The target was a homing endonuclease LAGLIDADG domain-containing protein from Mycobacteriaceae.

Target sequence (residues cited without a chain prefix): MKEATEDFVRGLIHSDGCRVVANDRGVKSIRYHFTNHSEDILNLFTAALDWLGIPWTRSTKYVVSIYRKAATARLDEFIGPKV

Starting antibody Fv (heavy chain, HC, and light chain, LC, each numbered sequentially): VH: EVKLVESGGGLVKPGGSLKLSCAASGFTFENKLMSWVRQTADKRLEWVASIYLDVMIGYSGSVKGRFTISRDIARNILYLQMSSLRSEDTAMYYCARWLFLGSDSHHWGQGTLVTVSS VL: DVVVTQTPLSLPVSLGDQASISCRSSEVLTLGDGTTYLEWYLQKPGQSPKLLIYKASNRYPGVPDRFSGSGSGTDFTLKISRVEAEDLGVYYCFDARGPKRKFGGGTKLEIK

Predicted complex (target, then binder):
Amino acid sequence: MKEATEDFVRGLIHSDGCRVVANDRGVKSIRYHFTNHSEDILNLFTAALDWLGIPWTRSTKYVVSIYRKAATARLDEFIGPKV
Amino acid sequence: EVKLVESGGGLVKPGGSLKLSCAASGFTFENKLMSWVRQTADKRLEWVASIYLDVMIGYSGSVKGRFTISRDIARNILYLQMSSLRSEDTAMYYCARWLFLGSDSHHWGQGTLVTVSS
Amino acid sequence: DVVVTQTPLSLPVSLGDQASISCRSSEVLTLGDGTTYLEWYLQKPGQSPKLLIYKASNRYPGVPDRFSGSGSGTDFTLKISRVEAEDLGVYYCFDARGPKRKFGGGTKLEIK
């Protein structure tokens, strides 16, 4: 059974997020960014990540980023391509 | 005035089921973090479950798979469906509204007693 | 699993004394926004628990200023500058992070 929280995070990332694959001198790294100008929406997104146990960083005033390898792998388990 | 009133507690045998209700008044229920917390006879407090917007639902490890938190927004009622009850589930069950995401008030009900005994 | 440990388990005092209660968490309670999710509750005899302190150091509205919370990371303290009879009861700290949500074992504040 899918968790409703995963579906909610997927919807937000599909709306206002992106998945970036960087190639740092032959080493690939995965990052997720979520951008929104509403502090309420940013806080709702990070609260949902907290409930999933996914660590995040507020990288700018308007951007939440997920950098840790285990965290991005966890997101990859349920974040799919946009439909 | 915010009020939370729990009901549905009682005596039940191990393996049985109970459904607790918490009637809320004095606030809009829909966008609040609602929780169940229980207190055993030795005064230990245990968080049981929380629900927000039907999308952030969490359970303590001790009840996951046996208890279900849910709510009826139209009637402003929070529920706890308890199944496969054990003697360890004997407690006073409190309904609570938590500080969360812009909410600036915190309230507990008076509790409903659940006794699981042969 | 997070372990939240309170000390002492019982704290006998005389009225007017300062009281100090410790809470230690096995995990850092600060999340990615810099906020520390530690709460303190008081349960008076015959009542439900009531919130005293949230985010480690913020007094909930209506809580007297003789209550203060401090600490960060894993070590937290609740202080009562002058204990009054209405302060007697059991104090709990609480890890208020999303799925973690764990109470300490409680500290009974009682008269010597």
């Amino acid at each position: 059974m899918k968790e409703a929280t995963e579906d909610f995070v997927r919807g937000l990332i599909h709306s206002d997020g992106c998945r970036v694959v960087a190639n740092d001198r032959g080493v690939k790294s995965i990052r997720y960014h979520f951008t929104n100008h509403s502090e309420d929406i940013l806080n709702l997104f990070t609260a949902a990540l907290d409930w999933l146990g996914i660590p995040w960083t507020r990288s700018t005033k308007y951007v939440v980023s997920i950098y840790r390898k285990a965290a991005t792998a966890r997101l990859d388990e349920f974040i799919g391509p946009k439909v | 005035e915010v009020k939370l009133v729990e009901s549905g507690g009682g005596l039940v045998k191990p393996g049985g089921s109970l459904k607790l209700s918490c009637a809320a008044s004095g606030f809009t229920f829909e966008n609040k973090l609602m929780s169940w917390v229980r207190q055993t006879a030795d005064k230990r407090l245990e968080w049981v479950a929380s629900i927000y917007l039907d999308v952030m639902i969490g359970y303590s490890g001790s009840v996951k798979g046996r208890f279900t938190i849910s709510r009826d927004i139209a009637r402003n009622i929070l529920y706890l469906q308890m199944s496969s009850l054990r003697s360890e589930d004997t407690a006073m069950y409190y309904c609570a509204r938590w500080l969360f995401l812009g909410s600036d008030s915190h309230h507990w009900g008076q509790g409903t007693l659940v006794t699981v005994s042969s | 699993d997070v372990v939240v440990t309170q000390t002492p388990l019982s704290l006998p005092v005389s009225l007017g004394d300062q009281a100090s209660i410790s809470c230690r968490s096995s995990e850092v309670l600060t999340l990615g926004d810099g906020t520390t999710y530690l709460e303190w509750y008081l349960q008076k005899p015959g009542q439900s628990p009531k919130l005293l302190i949230y985010k480690a150091s913020n007094r909930y509205p209506g809580v007297p200023d003789r209550f203060s919370g401090s600490g960060s990371g894993t070590d937290f303290t609740l202080k009562i500058s002058r204990v009054e009879a209405e302060d007697l009861g059991v104090y709990y700290c609480f890890d208020a992070r999303g799925p973690k949500r764990k109470f300490g074992g409680g500290t009974k504040l009682e008269i010597k």

All structures and effects of substitutions were computed rather than measured.

The first mutant carried LC Leu31Ile, in CDR-L1, where the leucine had only grazed the target's Asp50. Predicted binding was stronger, and the mutant became the incumbent. The isoleucine packed against Asp50, LC Tyr37 gained a hydrogen bond to it, and HC Leu53 reached Leu44, while the contacts of HC Ser50 with Trp51 and LC Pro99 with Asp50 were lost. Branching nearer the backbone probably fitted this spot better.

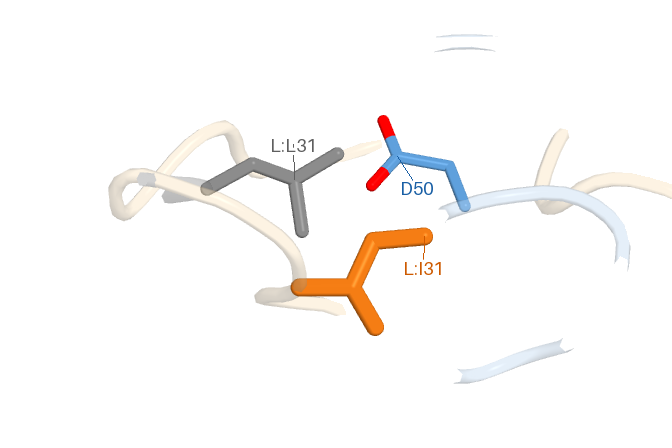
LC Leu31Ile beside Asp50, with the old side chain in gray, the new one in orange and target residues in blue. Throughout, dashed lines are the polar contacts of just the one model drawn; the description keeps to bonds found in a majority of the models.

HC Ile57Thr changed a CDR-H2 residue at the fringe of Trp51. The modelled interaction got weaker. Threonine made only glancing contact with Met1, Thr5 and Trp51, and HC Ser50 again packed on Trp51. These contacts did not explain the decline.

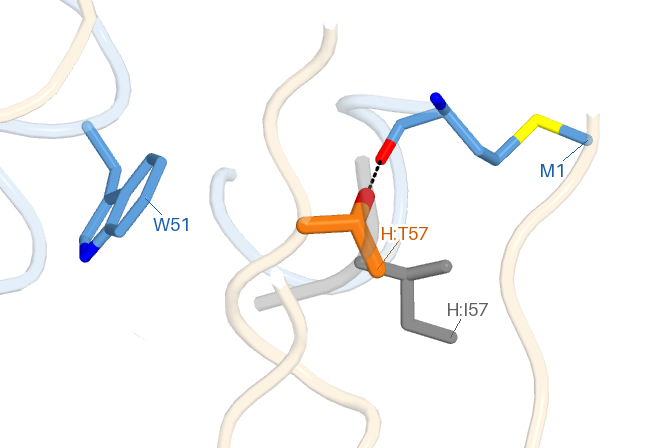
HC Ile57Thr with target Met1 and Trp51.

LC Pro99Phe replaced a CDR-L3 proline that rested against Trp51. Predicted binding was much weaker, and no reliable pose emerged. A bulky, rigid aromatic side chain may not have fitted there.

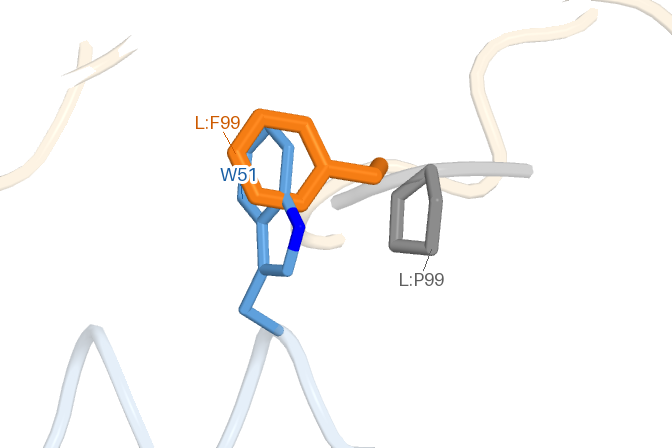
LC Pro99Phe near Trp51, overlaid on the earlier design's pose.

The next mutant combined HC Leu53Tyr, HC Leu101Tyr and LC Pro99Arg. The old residues had packed, respectively, on Leu44, on Asn43, Leu44 and Ala47, and on Trp51. The set was predicted to strengthen binding and was carried forward. HC Tyr53 and LC Arg99 kept their predecessors' partners, although the arginine lay near the like-charged Arg74. In CDR-H3, HC Tyr101 packed on Asn43, Thr46 and Ala47 and hydrogen-bonded to Thr46 and Asp50. LC Gly32 gained a backbone-to-backbone hydrogen bond with Trp56, while LC Tyr37 lost its bond to Asp50. Tyrosine's ring and hydroxyl plausibly suited this partly polar helix face, but the three contributions could not be separated.

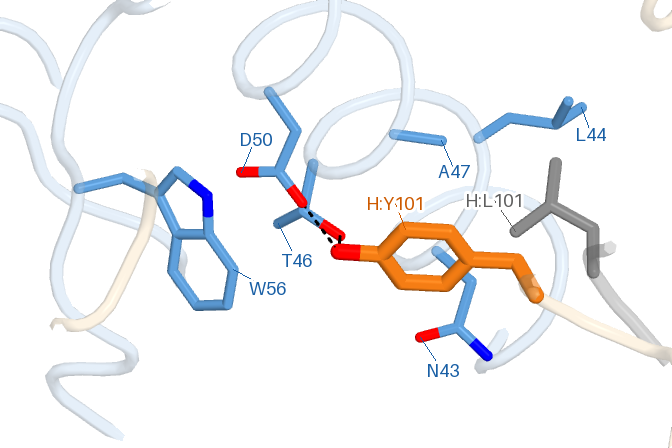
HC Leu101Tyr with target Asn43, Leu44, Thr46, Ala47, Asp50 and Trp56.

HC Tyr52Ser removed a CDR-H2 ring that lightly brushed Leu44 and Ala47. The modelled interaction became far weaker. Serine had no stable target contact, and HC Tyr101 lost Asn43 and Thr46 while settling against Asp50. The ring at HC 52 may therefore have braced neighbouring residues despite touching little itself.

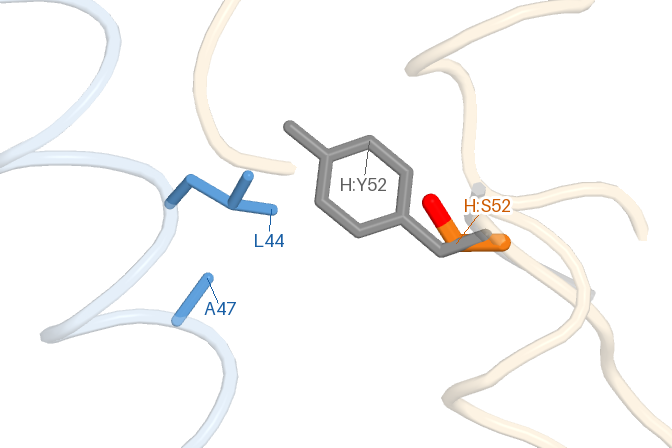
HC Tyr52Ser with target Leu44 and Ala47.

HC Ile57Thr was then combined with HC His106Asp and LC Asp33Asn. The isoleucine had skimmed Trp51, the histidine had no lasting contact, and the aspartate lay against Trp56. Predicted binding weakened sharply. HC Thr57 formed a backbone hydrogen bond to Trp51, HC Asp106 stayed clear of the target, and LC Asn33 kept Trp56. HC Tyr101, however, again lost its hold on Thr46, a possible indirect cause.

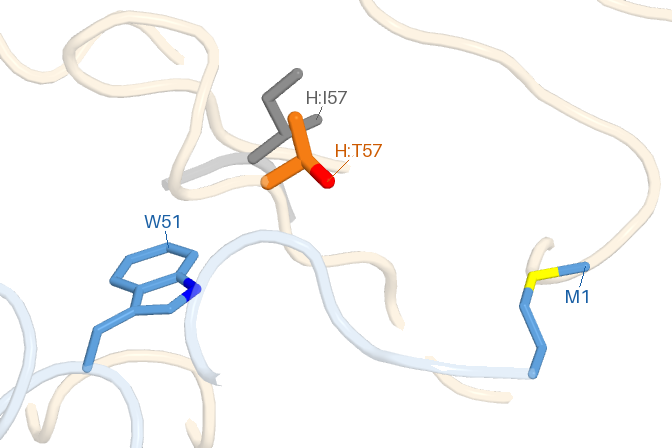
HC Ile57Thr with target Met1 and Trp51, in the triple mutant.

HC Val55Ala, HC Phe100Glu and LC Asp33Val came together. The valine had packed on Phe8 and hydrogen-bonded to Thr5 through its backbone, the phenylalanine covered Ala47, and the aspartate met Trp56. Binding was predicted to be far weaker, with no dependable placement of the antibody. Reduced packing on Phe8 or a charge over nonpolar Ala47 could each have contributed.

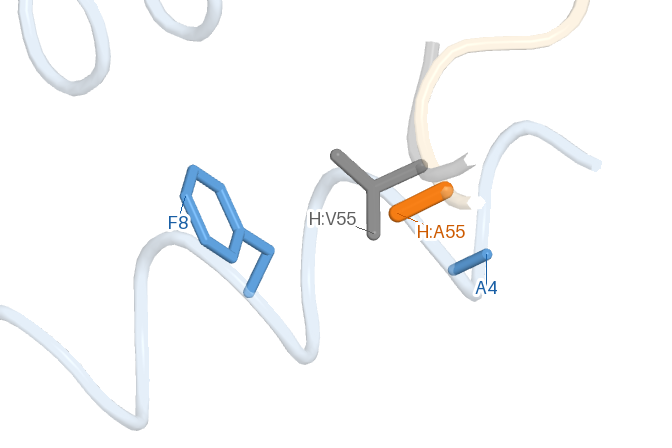
HC Val55Ala near Ala4 and Phe8, superposed on the earlier design's pose.

Another mutant carried HC Leu33His, HC Tyr52Arg and HC Tyr101Phe. The CDR-H1 leucine had packed on Trp51, HC Tyr52 bordered Leu44 and Ala47, and HC Tyr101 spanned the helix from Asn43 to Asp50. The modelled interaction was much weaker. Histidine only grazed Trp51, arginine only grazed Ala47, and phenylalanine retained Asn43 alone. Losing the hydrogen-bonding hydroxyl probably mattered, although the other substitutions confounded the comparison.

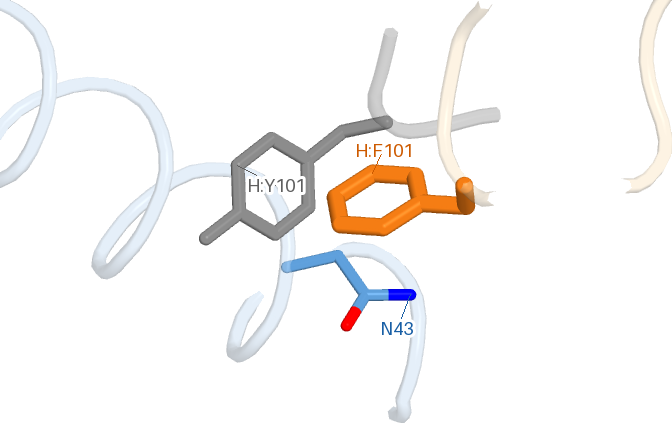
HC Tyr101Phe beside Asn43, with the old binder laid onto the new pose.

HC Val55Gly, HC Tyr101Asn and LC Arg101Thr altered the residue engaging Thr5 and Phe8, the tyrosine bonded to Thr46 and Asp50, and an arginine at the edge of Trp51. They were predicted to weaken binding greatly, and the pose could not be established. Shrinking two well-packed side chains at once probably left too little contact surface.

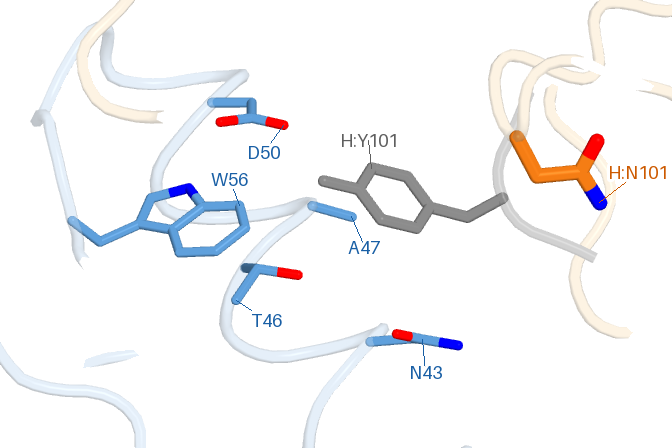
HC Tyr101Asn with Asn43, Thr46, Ala47, Asp50 and Trp56, overlaid on the earlier design's pose.

HC Ile57Thr was also tested with HC Trp98Met and LC Asp33Gly. The isoleucine had been marginal to Trp51, the tryptophan had no consistent target contact, and the aspartate packed on Trp56. The modelled interaction got stronger, making this mutant the incumbent. HC Thr57 formed its backbone hydrogen bond to Trp51, HC Met98 remained out of contact, and LC Gly33 just touched Asp50 and Trp56. HC Tyr52 now packed on Trp51, HC Phe100 reached Asp50, and HC Tyr101 added a bond to the Thr46 backbone. Removing a negative charge near Asp50, or bulk from CDR-H3, may have let the loops sit closer. Threonine had been unfavourable alone on an earlier background and could not be credited.

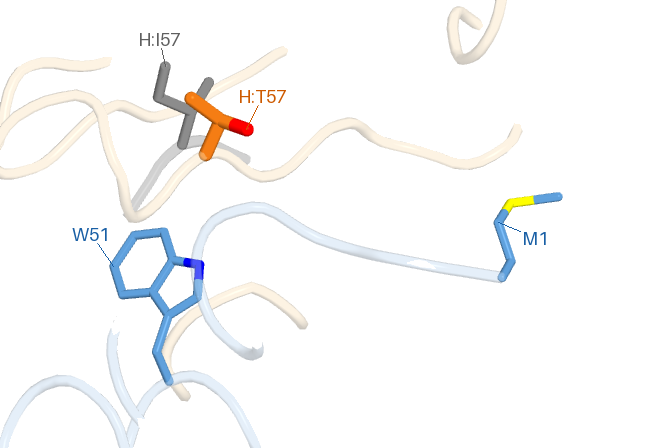
HC Ile57Thr with target Met1 and Trp51, in the mutant also carrying HC Trp98Met and LC Asp33Gly.

HC Ser50Thr, HC Tyr53Asp and LC Gly33Ile replaced a serine skimming Trp51, the tyrosine on Leu44, and the glycine beside Asp50 and Trp56. Predicted binding fell steeply, and no trustworthy complex was obtained. Aspartate was presumably a poor partner for hydrophobic Leu44, and isoleucine may have crowded CDR-L1.

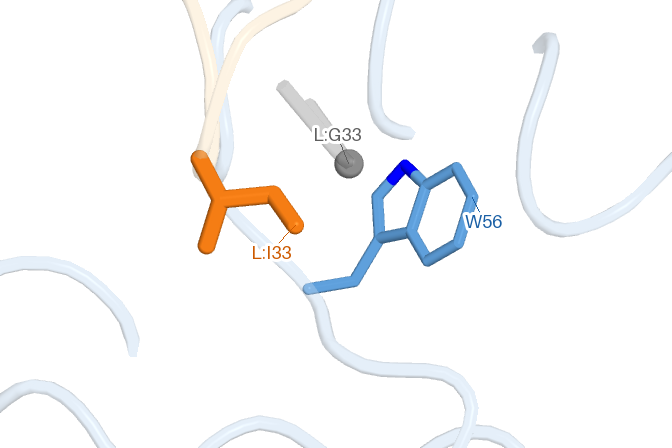
LC Gly33Ile near Trp56, superposed on the earlier design's pose.

HC Tyr101Leu alone restored the starting residue in place of a tyrosine that packed on Asn43, Thr46, Ala47 and Asp50 and hydrogen-bonded to Thr46 and Asp50. The reversion was predicted to weaken binding markedly. Leucine kept only Asn43 and Ala47, while HC Tyr52 lost Trp51 and HC Phe100 lost Asp50. This isolated the tyrosine's importance, which probably came from both its reach and its hydroxyl.

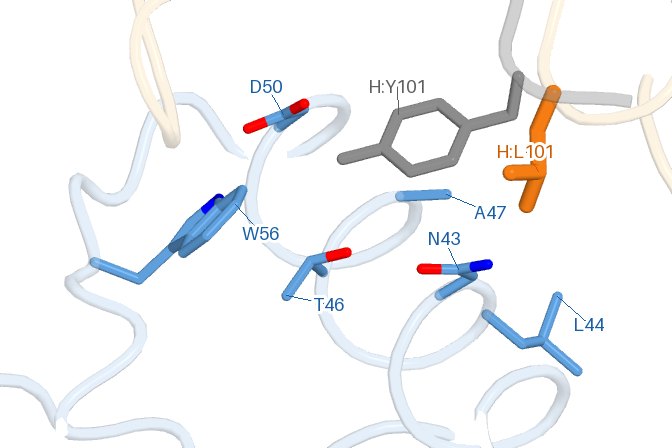
HC Tyr101Leu with target Asn43, Leu44, Thr46, Ala47, Asp50 and Trp56.

The same substitution was next joined by HC Thr57Ile and LC Gly32Ser, at residues whose backbones bonded to Trp51 and Trp56, respectively. Predicted binding was weaker than the incumbent's, though less severely than with HC Tyr101Leu alone. HC Leu101 packed on Asn43, Leu44 and Ala47, and HC Ile57 kept the backbone bond, which thus did not require threonine. LC Ser32 packed on Trp56 and bonded to its backbone, and LC Arg99 bonded to the Trp51 backbone. These gains may have partly offset the missing tyrosine and the packing lost by HC Tyr52, Tyr53 and Phe100.

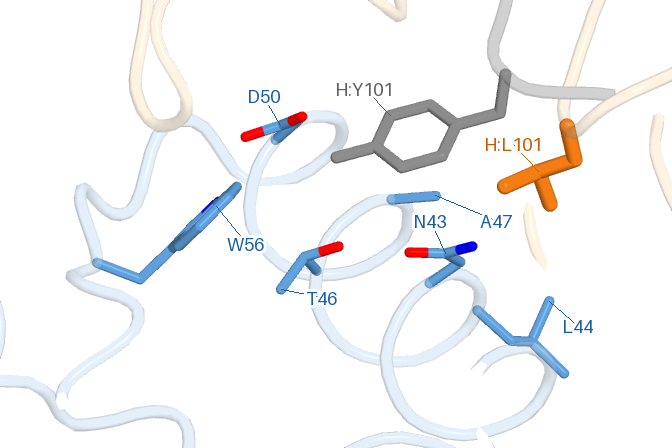
HC Tyr101Leu in the triple mutant, with target Asn43, Leu44, Thr46, Ala47, Asp50 and Trp56.

LC Gly32Ser was also combined with HC Asn31Tyr and LC Ile31Tyr. The glycine had bonded to the Trp56 backbone, the asparagine had no regular partner, and the isoleucine lay on Asp50. The modelled interaction got weaker. HC Tyr31 reached Leu44, LC Tyr31 covered Asp50 and Gly53, LC Ser32 bonded to the Trp56 backbone, and HC Tyr53 gained Phe8. HC Tyr52 lost Trp51, so added peripheral bulk may have disturbed the central packing.

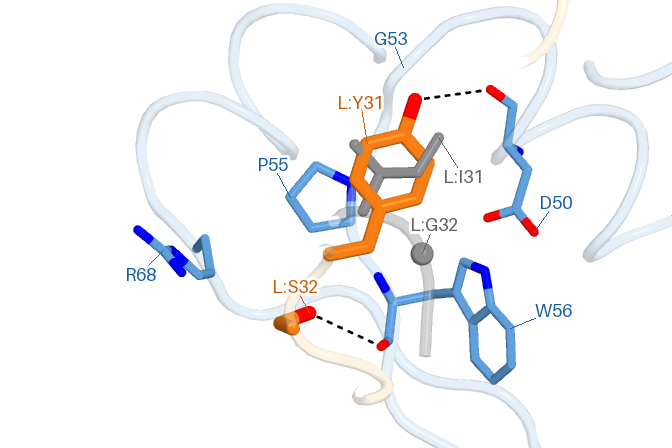
LC Gly32Ser and LC Ile31Tyr with Asp50, Gly53, Pro55, Trp56 and Arg68, with the old binder laid onto the new pose.

HC Tyr53His, HC Gly58Ser and LC Arg101Phe changed the ring on Leu44 and two residues at the margin of Trp51. Binding was predicted to be much weaker. Histidine still packed on Leu44, serine remained marginal, and phenylalanine packed on Trp51. HC Met56 lost Ala47, while LC Arg99 no longer lay close to Arg74. These modest shifts did not account for so large a decline.

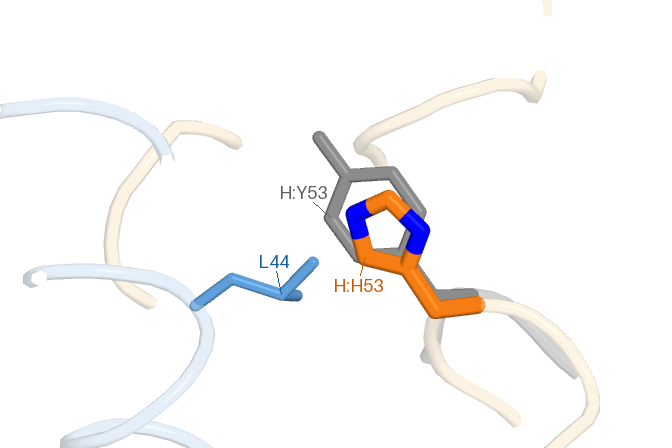
HC Tyr53His beside target Leu44.

A further mutant carried HC Tyr53Asp, HC Met56Leu and LC Pro in place of Arg99 (Arg99Pro). In the incumbent, the tyrosine covered Leu44, the methionine packed on Thr5, Ala47, Ala48 and Trp51, and the arginine lay on Trp51 and formed a salt bridge with Glu3. The modelled interaction weakened greatly. Neither aspartate nor proline held a target contact, and leucine lost Thr5. HC Tyr52, Phe100 and Tyr101 also each lost a contact. The shorter side chains probably could not reach as far across the site.

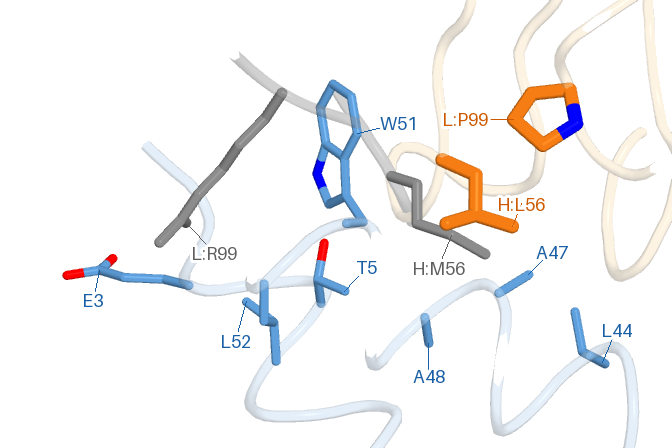
HC Met56Leu and LC Arg99Pro with target Glu3, Thr5, Leu44, Ala47, Ala48, Trp51 and Leu52.

HC Thr57His, LC Gly32Leu and LC Gly98Asn replaced the residues backbone-bonded to Trp51 and Trp56, and a glycine lightly touching Asp50 and Trp51. Predicted binding was far weaker. Histidine only brushed Trp51, leucine packed on Pro55 and Ala70 instead of bonding to Trp56, and asparagine packed on Trp51 and bonded to its backbone. HC Tyr52 gained Ala47, but HC Val55 lost its bond to the Thr5 backbone, HC Met56 lost Ala47, and HC Tyr101 lost Asn43. The larger side chains may have displaced the antibody.

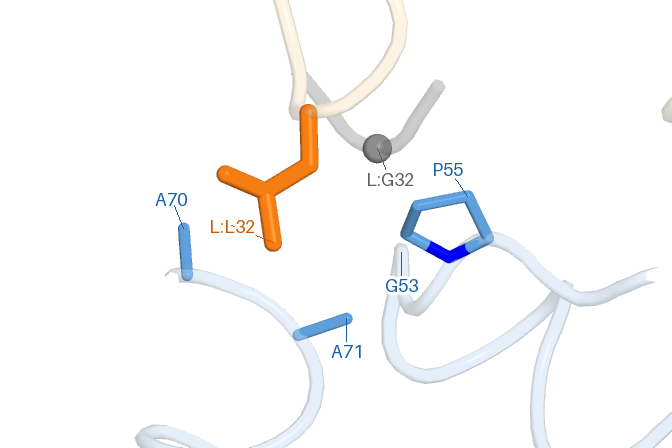
LC Gly32Leu with Gly53, Pro55, Ala70 and Ala71, with the old binder laid onto the new pose.

The best design overall carried HC Leu53Tyr, Ile57Thr, Trp98Met and Leu101Tyr, with LC Leu31Ile, Asp33Gly and Pro99Arg. Its predicted binding was much stronger than that of the starting Fv, although confidence in the modelled interface was only moderate.

Final sequence: VH: EVKLVESGGGLVKPGGSLKLSCAASGFTFENKLMSWVRQTADKRLEWVASIYYDVMTGYSGSVKGRFTISRDIARNILYLQMSSLRSEDTAMYYCARMLFYGSDSHHWGQGTLVTVSS VL: DVVVTQTPLSLPVSLGDQASISCRSSEVLTIGGGTTYLEWYLQKPGQSPKLLIYKASNRYPGVPDRFSGSGSGTDFTLKISRVEAEDLGVYYCFDARGRKRKFGGGTKLEIK

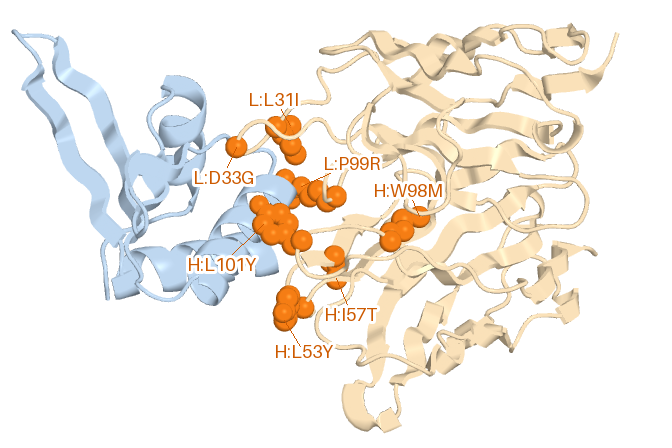
The final complex, with the target in pale blue, the binder in pale orange and side chains that differ from the start as orange spheres.

The predictions favoured a binder that covered the target helix from Asn43 to Trp51, pairing nonpolar packing with hydrogen bonds to Thr46 and Asp50. Single substitutions supported tyrosine over leucine at HC 101, tyrosine over serine at HC 52, and isoleucine over leucine at LC 31, beside Asp50.

Less direct evidence favoured hydrophobic or aromatic side chains at HC 33, 56 and 100 around Ala47 and Trp51, tyrosine at HC 53 on Leu44, and valine at HC 55 on Phe8, with its backbone bonded to Thr5. It also favoured glycines at LC 32 and 33 near Trp56, and a long, flexible arginine at LC 99 reaching Trp51 and Glu3. The changes to avoid were phenylalanine at LC 99 and, judging from combined mutants, acidic residues facing Leu44 or Ala47, smaller residues at HC 55, and added CDR-L1 bulk. New peripheral contacts generally failed to improve predicted binding when central ones were lost.